# Reading a nanobody interface on an HPr domain

An isoleucine on a short helix sits at the center of this site, with the nanobody's CDR1 and CDR3 both resting against it. The target is an HPr domain-containing protein from Cellvibrionales.

Target sequence: MIKREVIIENKLGLHARAATKLARLASRYNSRAQVYKDDKSADVKSIISLLILEARCGTSLTFEFTGNDEEIVAMEVQRLVADKFGEDS

Starting nanobody: DVQLVESGGGLVQPGGSLRLSCAASGFTFSIYDVGWFRQAPGKEREFIGGISGSGGNIYYAVSVKGRFTISRDNSKNTLYLQMNSLRPEDTAVYYCAAQAANSKGGDGSPFYWGQGTLVTVSS

A model of the two together, with the target as the first chain:
């Protein structure tokens, strides 16, 4: 199991397009993926679950990955968030 | 086959109320995350709120918070949207959506849409 803390840096936060990219990336891997915001949690592979988190710009999230490809998916998710989900701002 | 069927849309005056229903079939409703989206003419589809598969987590967009209430009845496989204090800017096609809450393995959770129901709020 790998834990990674990230901060949402894109202006729009974890909105529909960002949530879709995150869920699709995580879905390419076998590992279970969970994300936590305070007391709330979400399946990273579910777009609706991610949207319900309401993770705005500046929100701190903790990701947990468990599986045979947990290190790879953790790195890819960290890169996606750091890349602002491919958004200019 | 998965089906989501919205009903309850119509014409209403500003300040009025409508209740939308979304009847679900073809999947285990109780373990799915569900939510409402809307699309006004010429606009992108907007997520207006949702409720988790356990029914514990509920989100409302700021544009509807305090005016709209989302609820689910797992015994009837139905998602509801109670819309109060309606405004002309609430005019849109309203869509329900569903996605599995507990996906496993390398497959993503499928995302399902309804066909939509039109709500018109005349000024």
């Amino acid at each position: 199991m790998i834990k990674r803390e990230v901060i949402i840096e894109n202006k729009l936060g974890l909105h529909a397009r960002a949530a879709t990219k995150l869920a699709r990336l995580a879905s390419r891997y076998n590992s279970r993926a969970q994300v936590y915001k305070d007391d709330k949690s979400a399946d990273v592979k579910s777009i609706i679950s991610l949207l319900i988190l309401e993770a705005r710009c500046g929100t701190s999230l903790t990701f947990e990955f468990t599986g045979n490809d947990e290190e790879i998916v953790a790195m890819e998710v960290q890169r996606l968030v750091a890349d602002k989900f491919g958004e200019d701002s | 086959d998965v089906q989501l069927v919205e009903s309850g849309g119509g014409l209403v005056q500003p300040g009025g109320s409508l209740r939308l229903s979304c009847a679900a079939s073809g999947f285990t409703f109780s373990i799915y995350d569900v939510g409402w989206f809307r699309q006004a003419p010429g606009k992108e589809r907007e997520f207006i709120g949702g409720i988790s598969g356990s029914g514990g987590n509920i989100y409302y967009a700021v544009s509807v918070k305090g005016r709209f209430t989302i609820s689910r009845d797992n015994s009837k496989n139905t998602l509801y949207l109670q819309m109060n204090s309606l405004r002309p800017e609430d005019t849109a096609v309203y869509y329900c959506a569903a996605q599995a809450a507990n996906s496993k393995g390398g497959d993503g959770s499928p995302f399902y849409w309804g066909q939509g129901t039109l709500v018109t709020v005349s000024s």

Every structure and outcome here reflects how a prediction model sees the interface, and none comes from an experiment. Numbering is sequential along each chain, with no antibody scheme applied.

That isoleucine is target I48, initially contacted by binder D33, Q99 and F111. Framework F37 and F47 cover target L51, while CDR3 extends toward target D43 and K45. Each design is compared with its parent, the best design so far.

## CDR2 and the loops around the helix

Y59K, in CDR2, ranks about level with the parent. The tyrosine lies against target I52 and E54, and lysine keeps both contacts while adding a salt bridge to E54. The charge pair brings no evident benefit, perhaps because water competes for it.

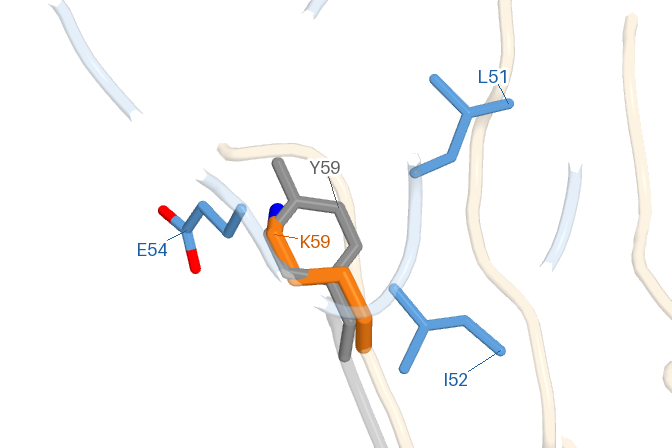
Y59K beside target L51, I52 and E54, with the old side chain gray, the new one orange and target residues blue. Throughout, dashed lines are the polar contacts of just the one model drawn; the discussion ignores those that don't recur across predictions.

D33R in CDR1, together with N57F in CDR2, ranks far worse. In the parent, D33 hydrogen-bonds to target S46 and sits against I48 and S49, while binder N57 only grazes the target. The variant cannot be placed reliably. Arginine may crowd the helix, but either substitution could be responsible.

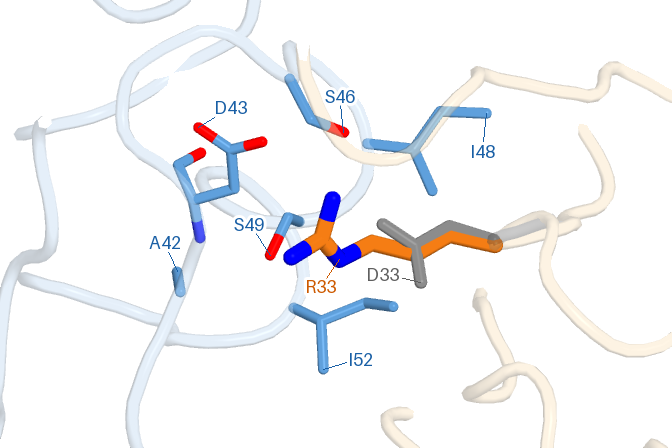
D33R overlaid on the parent's pose, near target S46, I48, S49 and I52.

With Q99E in CDR3, predicted binding is essentially unchanged. Like glutamine, glutamate nestles against target S46, I47 and I48 and hydrogen-bonds to the backbone of both isoleucines. It adds a bond to S46, while binder S103 loses its bonds to target D43, so gains and losses may cancel.

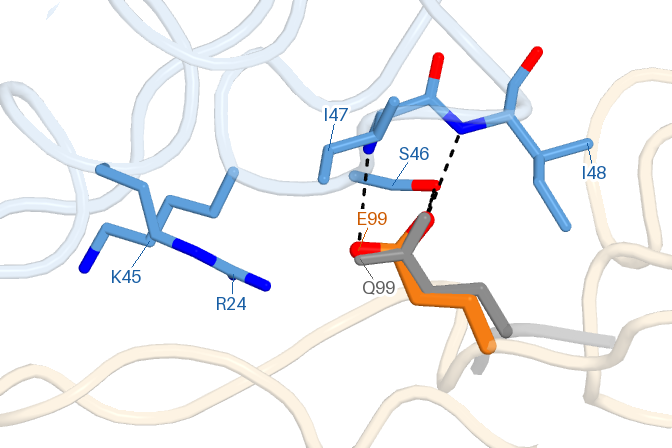
Q99E beside target S46, I47 and I48.

## The flanks of the site

Combining G106F and F111Y in CDR3 is predicted to impair binding severely. Binder G106 originally skims target S27, Y29, N30 and K45, and binder F111 leans on target I47 and I48. No dependable complex emerges for the variant. A ring may not fit in place of glycine, or a hydroxyl may suit the isoleucines poorly, but the pair cannot be separated.

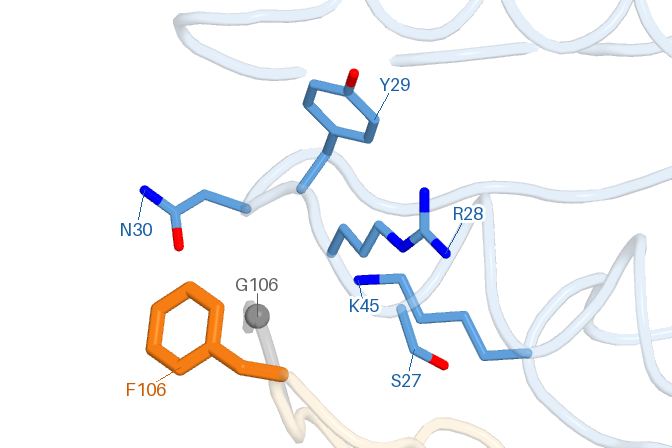
G106F superimposed on the parent's pose, among target S27, Y29, N30 and K45.

G108N, also in CDR3, leaves the ranking about where it was. The glycine brushes target S27, whereas asparagine finds no lasting partner. Binder G105 loses its backbone hydrogen bond to target K45, apparently at little cost.

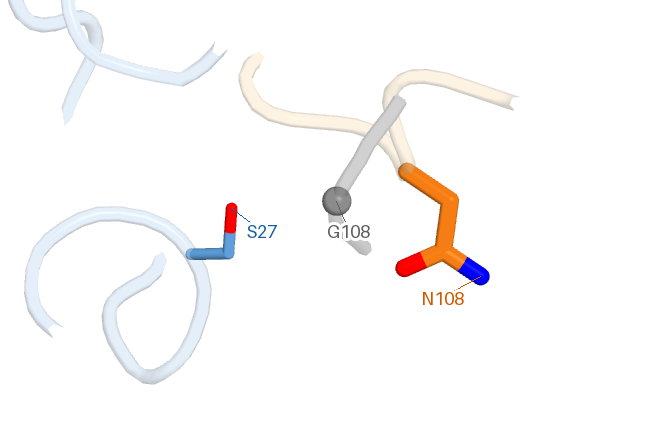
G108N near target S27.

V34L in CDR1 plus Y59I in CDR2 ranks on a par with the parent. Either residue at 34 scarcely reaches target I48, and isoleucine at 59 takes over tyrosine's contacts with target I52 and E54. That patch seems not to require an aromatic ring.

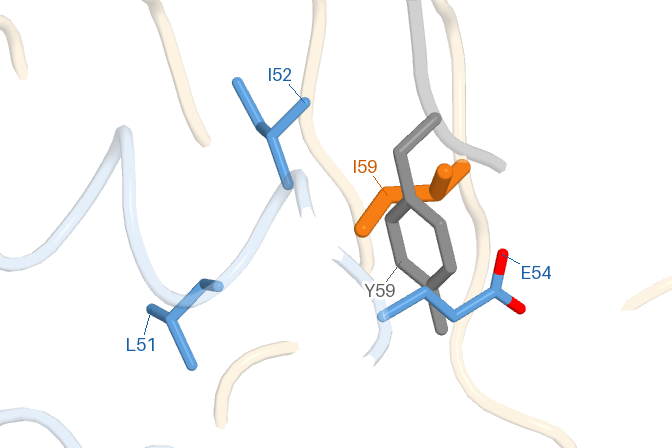
Y59I against target L51, I52 and E54.

S103D in CDR3 makes no real difference to predicted binding. Serine bonds to target D43 through both side chain and backbone, while aspartate makes a backbone bond to target K45 instead, possibly avoiding a like charge. Binder G106 gains a backbone bond to target S27, but binder G105 loses its bond to K45, and framework E44 loses its salt bridge to target R17.

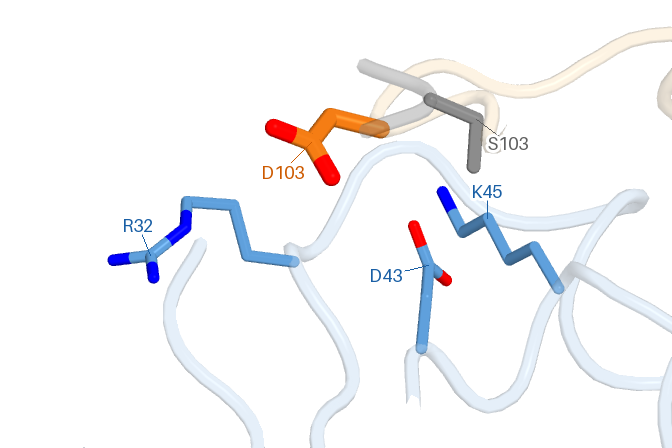
S103D with target R32, D43 and K45.

Y59W ranks much like the parent. Tryptophan preserves the packing against target I52 and E54 and adds a hydrogen bond to E54, while the backbone of binder G106 picks up one to target N30. These additions bring no net advantage, and the starting design remains the parent.

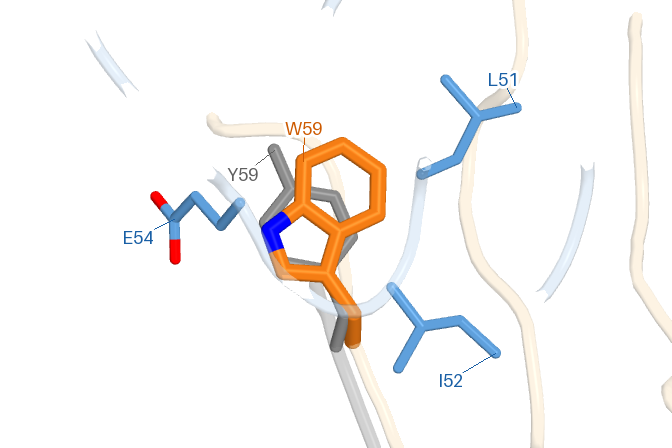
Y59W next to target L51, I52 and E54.

## CDR3 along the polar rim

D107S ranks better and becomes the parent. Both aspartate and serine make only glancing contact with target S27, so the effect looks indirect. Binder G106 now forms backbone hydrogen bonds with target N30 and K45, replacing binder G105 at K45. Binder D33 also gives up its bond to target S46 and gains contact with I52. Removing the charge may let this flexible loop settle more favorably.

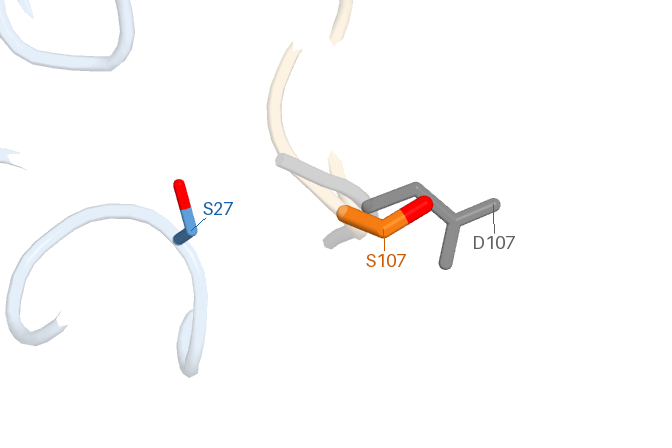
D107S near target S27.

S103W is predicted to bind worse. Tryptophan retains the backbone bond to target D43 but loses the one made by serine's hydroxyl. Binder G106 lets go of target N30, and binder D33 trades its contacts with target S49 and I52 for a bond to S46. The bulky ring may disturb how the loops sit.

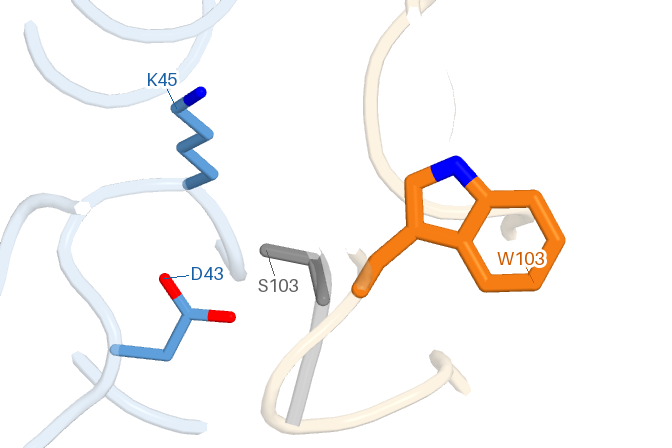
S103W beside target D43 and K45.

## The hydrophobic face of the helix

Y59W, now on the parent carrying S107, ranks lower. Tryptophan again keeps tyrosine's packing and hydrogen-bonds to target E54. Binder D33, Q99 and K104 gain contacts with target S46, K45 and R32, respectively, while D33 loses I52. The contacts do not clearly explain the drop, but a substitution that is neutral in one background can evidently be costly in another.

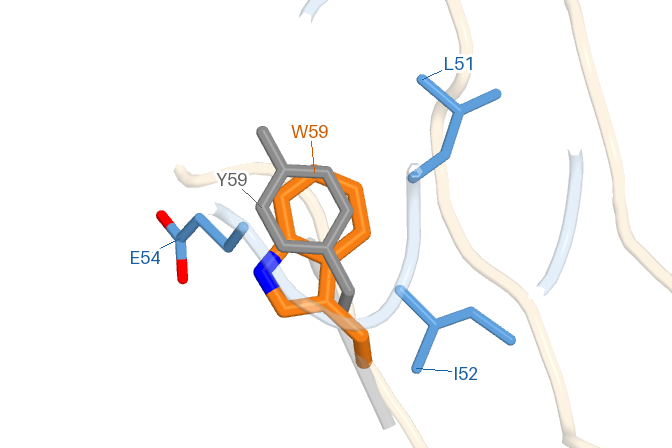
Y59W with target L51, I52 and E54.

Y59M ranks higher and is carried forward. Methionine touches target I52 and E54 just as tyrosine does, so the contacts alone offer no explanation. Its flexible, nonpolar chain may fit I52 more comfortably, although lysine and isoleucine, both neutral on the earlier parent, are untested on this one.

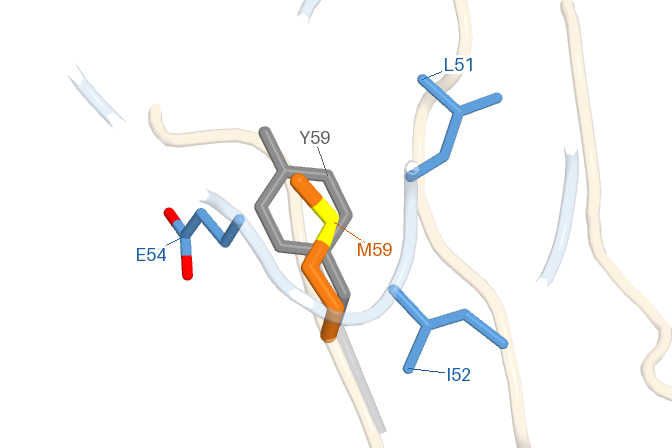
Y59M against target L51, I52 and E54.

Together, I31L in CDR1 and F111L in CDR3 are predicted to improve binding, and both join the parent. Position 31 has no stable target contact before or after. F111 touches target I47 and I48, whereas leucine touches only I48, which framework F37 now reaches too. The smaller side chain may allow closer packing around I48, though neither substitution can be credited alone.

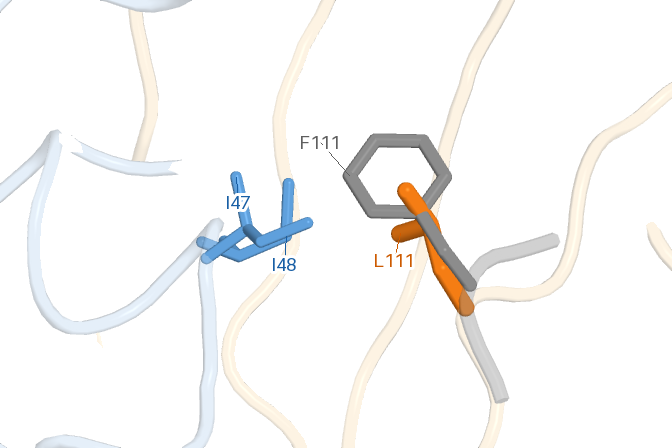
F111L beside target I47 and I48.

## Hydrogen-bonding positions in CDR3 and CDR1

Q99R ranks far below the parent. Glutamine bonds to target S46 and the backbone of I47 and I48, whereas the arginine variant has no trustworthy placement. Backbone NH groups at the start of a helix favor hydrogen-bond acceptors, so a longer, positively charged donor is plausibly a poor match.

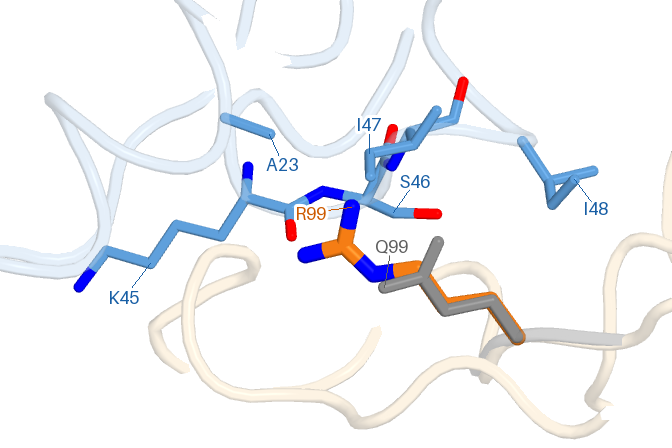
Q99R laid over the parent's pose, by target S46, I47 and I48.

For S103A, the ranking holds about steady. Alanine loses the side-chain bond to target D43 and the contact with K45, but keeps the backbone bond and rests against target R32 and D43. Framework E44 also pairs with target R17. The hydroxyl appears dispensable, which points to bulk as tryptophan's problem here.

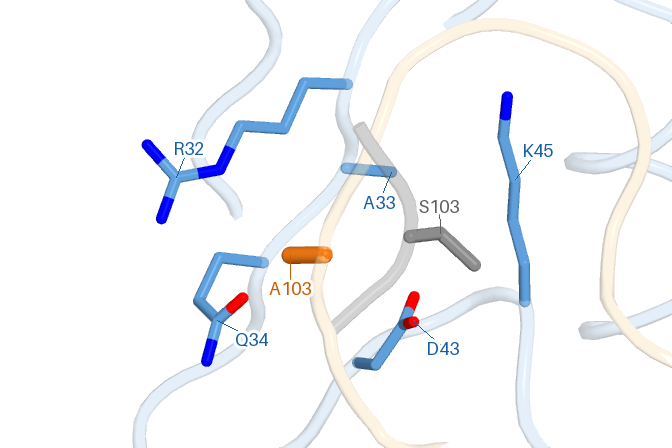
S103A among target R32, D43 and K45.

G108W is predicted to bind far worse. In this parent, the glycine backbone hydrogen-bonds to target S27, and with tryptophan the model settles on no convincing arrangement. Since asparagine is tolerated on the starting design, size seems a likelier cause than a strict need for glycine.

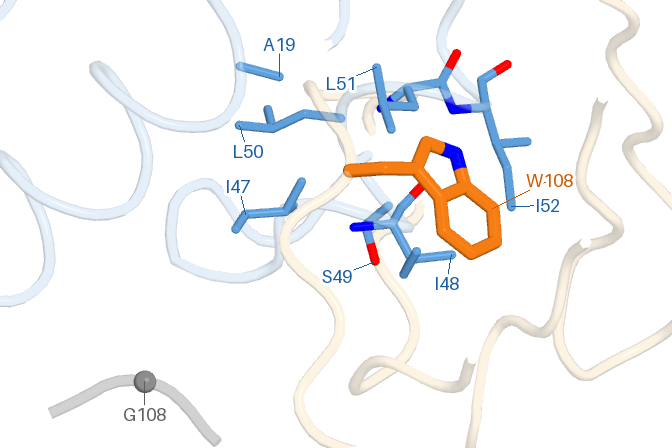
G108W overlaid on the parent's pose, with target I47, I48, L51 and I52.

D33F also ranks much lower. Aspartate fits against target I48 and I52 while bonding to S49, and the variant's position on the target is uncertain. Phenylalanine might look suited to neighboring isoleucines, but it cannot make that hydrogen bond and may be too large.

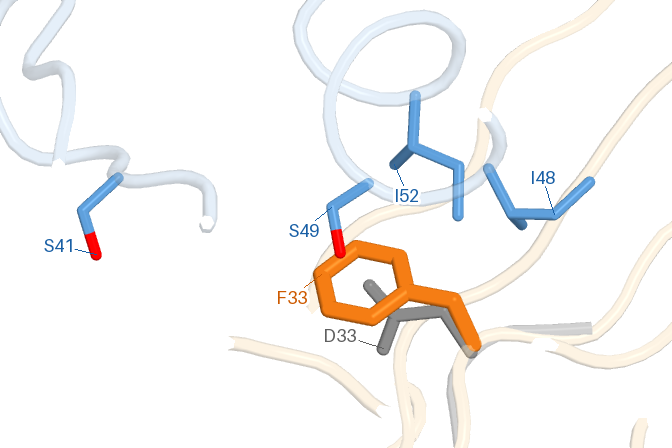
D33F superimposed on the parent's pose, near target I48, S49 and I52.

G106A ranks roughly even with the parent and is not kept. Glycine's backbone bonds to target N30 and K45 give way to simple packing against N30. Binder Q99 gains contact with target I47, and binder A100 gains a backbone bond to target S46, which may compensate.

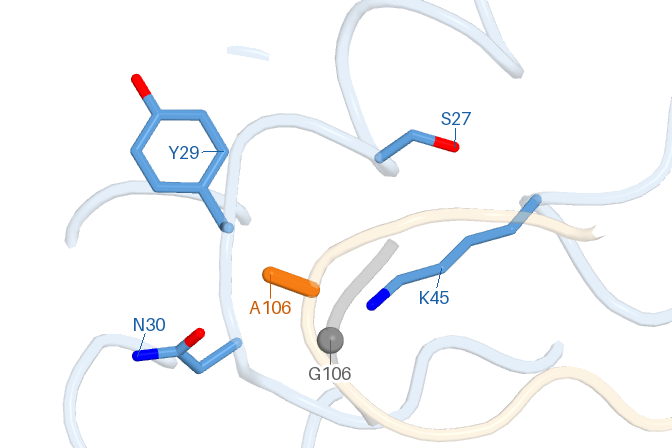
G106A among target S27, Y29, N30 and K45.

Q99D is predicted to impair binding. Aspartate keeps glutamine's bonds to the helix, and both it and binder L111 gain contact with target I47. However, binder N57 loses its contact with target K40, and binder G106 loses its bonds to target N30 and K45. Glutamate's neutral result on the earlier parent suggests that length matters more than charge: a shorter side chain may reach the helix only by shifting the rest of the binder.

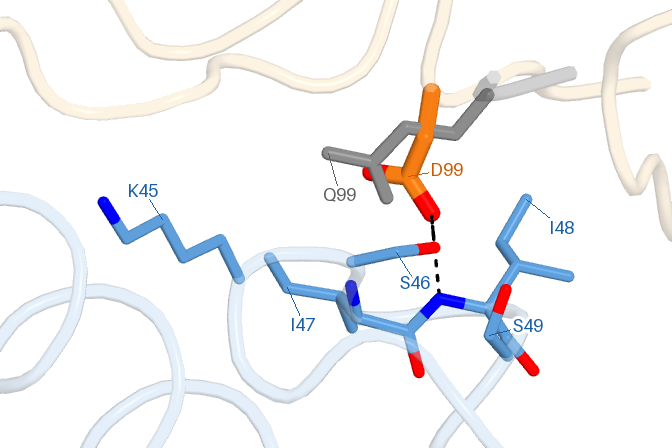
Q99D beside target S46, I47 and I48.

## The whole interface

The best design carries I31L, Y59M, D107S and F111L. It ranks far better than the start, and its interface is predicted with confidence.

Final sequence: DVQLVESGGGLVQPGGSLRLSCAASGFTFSLYDVGWFRQAPGKEREFIGGISGSGGNIMYAVSVKGRFTISRDNSKNTLYLQMNSLRPEDTAVYYCAAQAANSKGGSGSPLYWGQGTLVTVSS

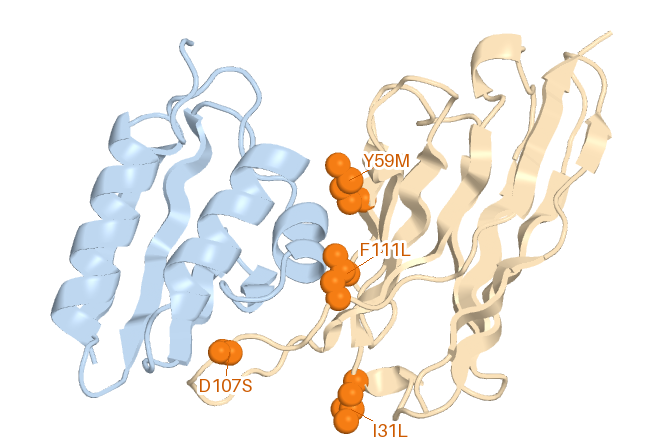
The final complex, with the target pale blue, the binder pale orange and side chains that differ from the start as orange spheres.

The predictions favor a binder that covers the target's hydrophobic helix while satisfying its polar groups. Binder F37 and L111 meet target I48, binder F47 covers target L51, and methionine at 59 ranks above tyrosine beside target I52. Position 99 does best with a hydrogen-bond acceptor of glutamine's length, facing the backbone of target I47 and I48. At 33, a small, polar aspartate serves target S49.

Along the rim, the predictions favor small CDR3 residues at 103, 106 and 108, whose backbones can reach target D43, N30, K45 and S27, and serine over aspartate at 107. They argue against large aromatics at 33, 103 and 108, against arginine or aspartate at 99, and against counting on an extra bond to target E54 to improve a design.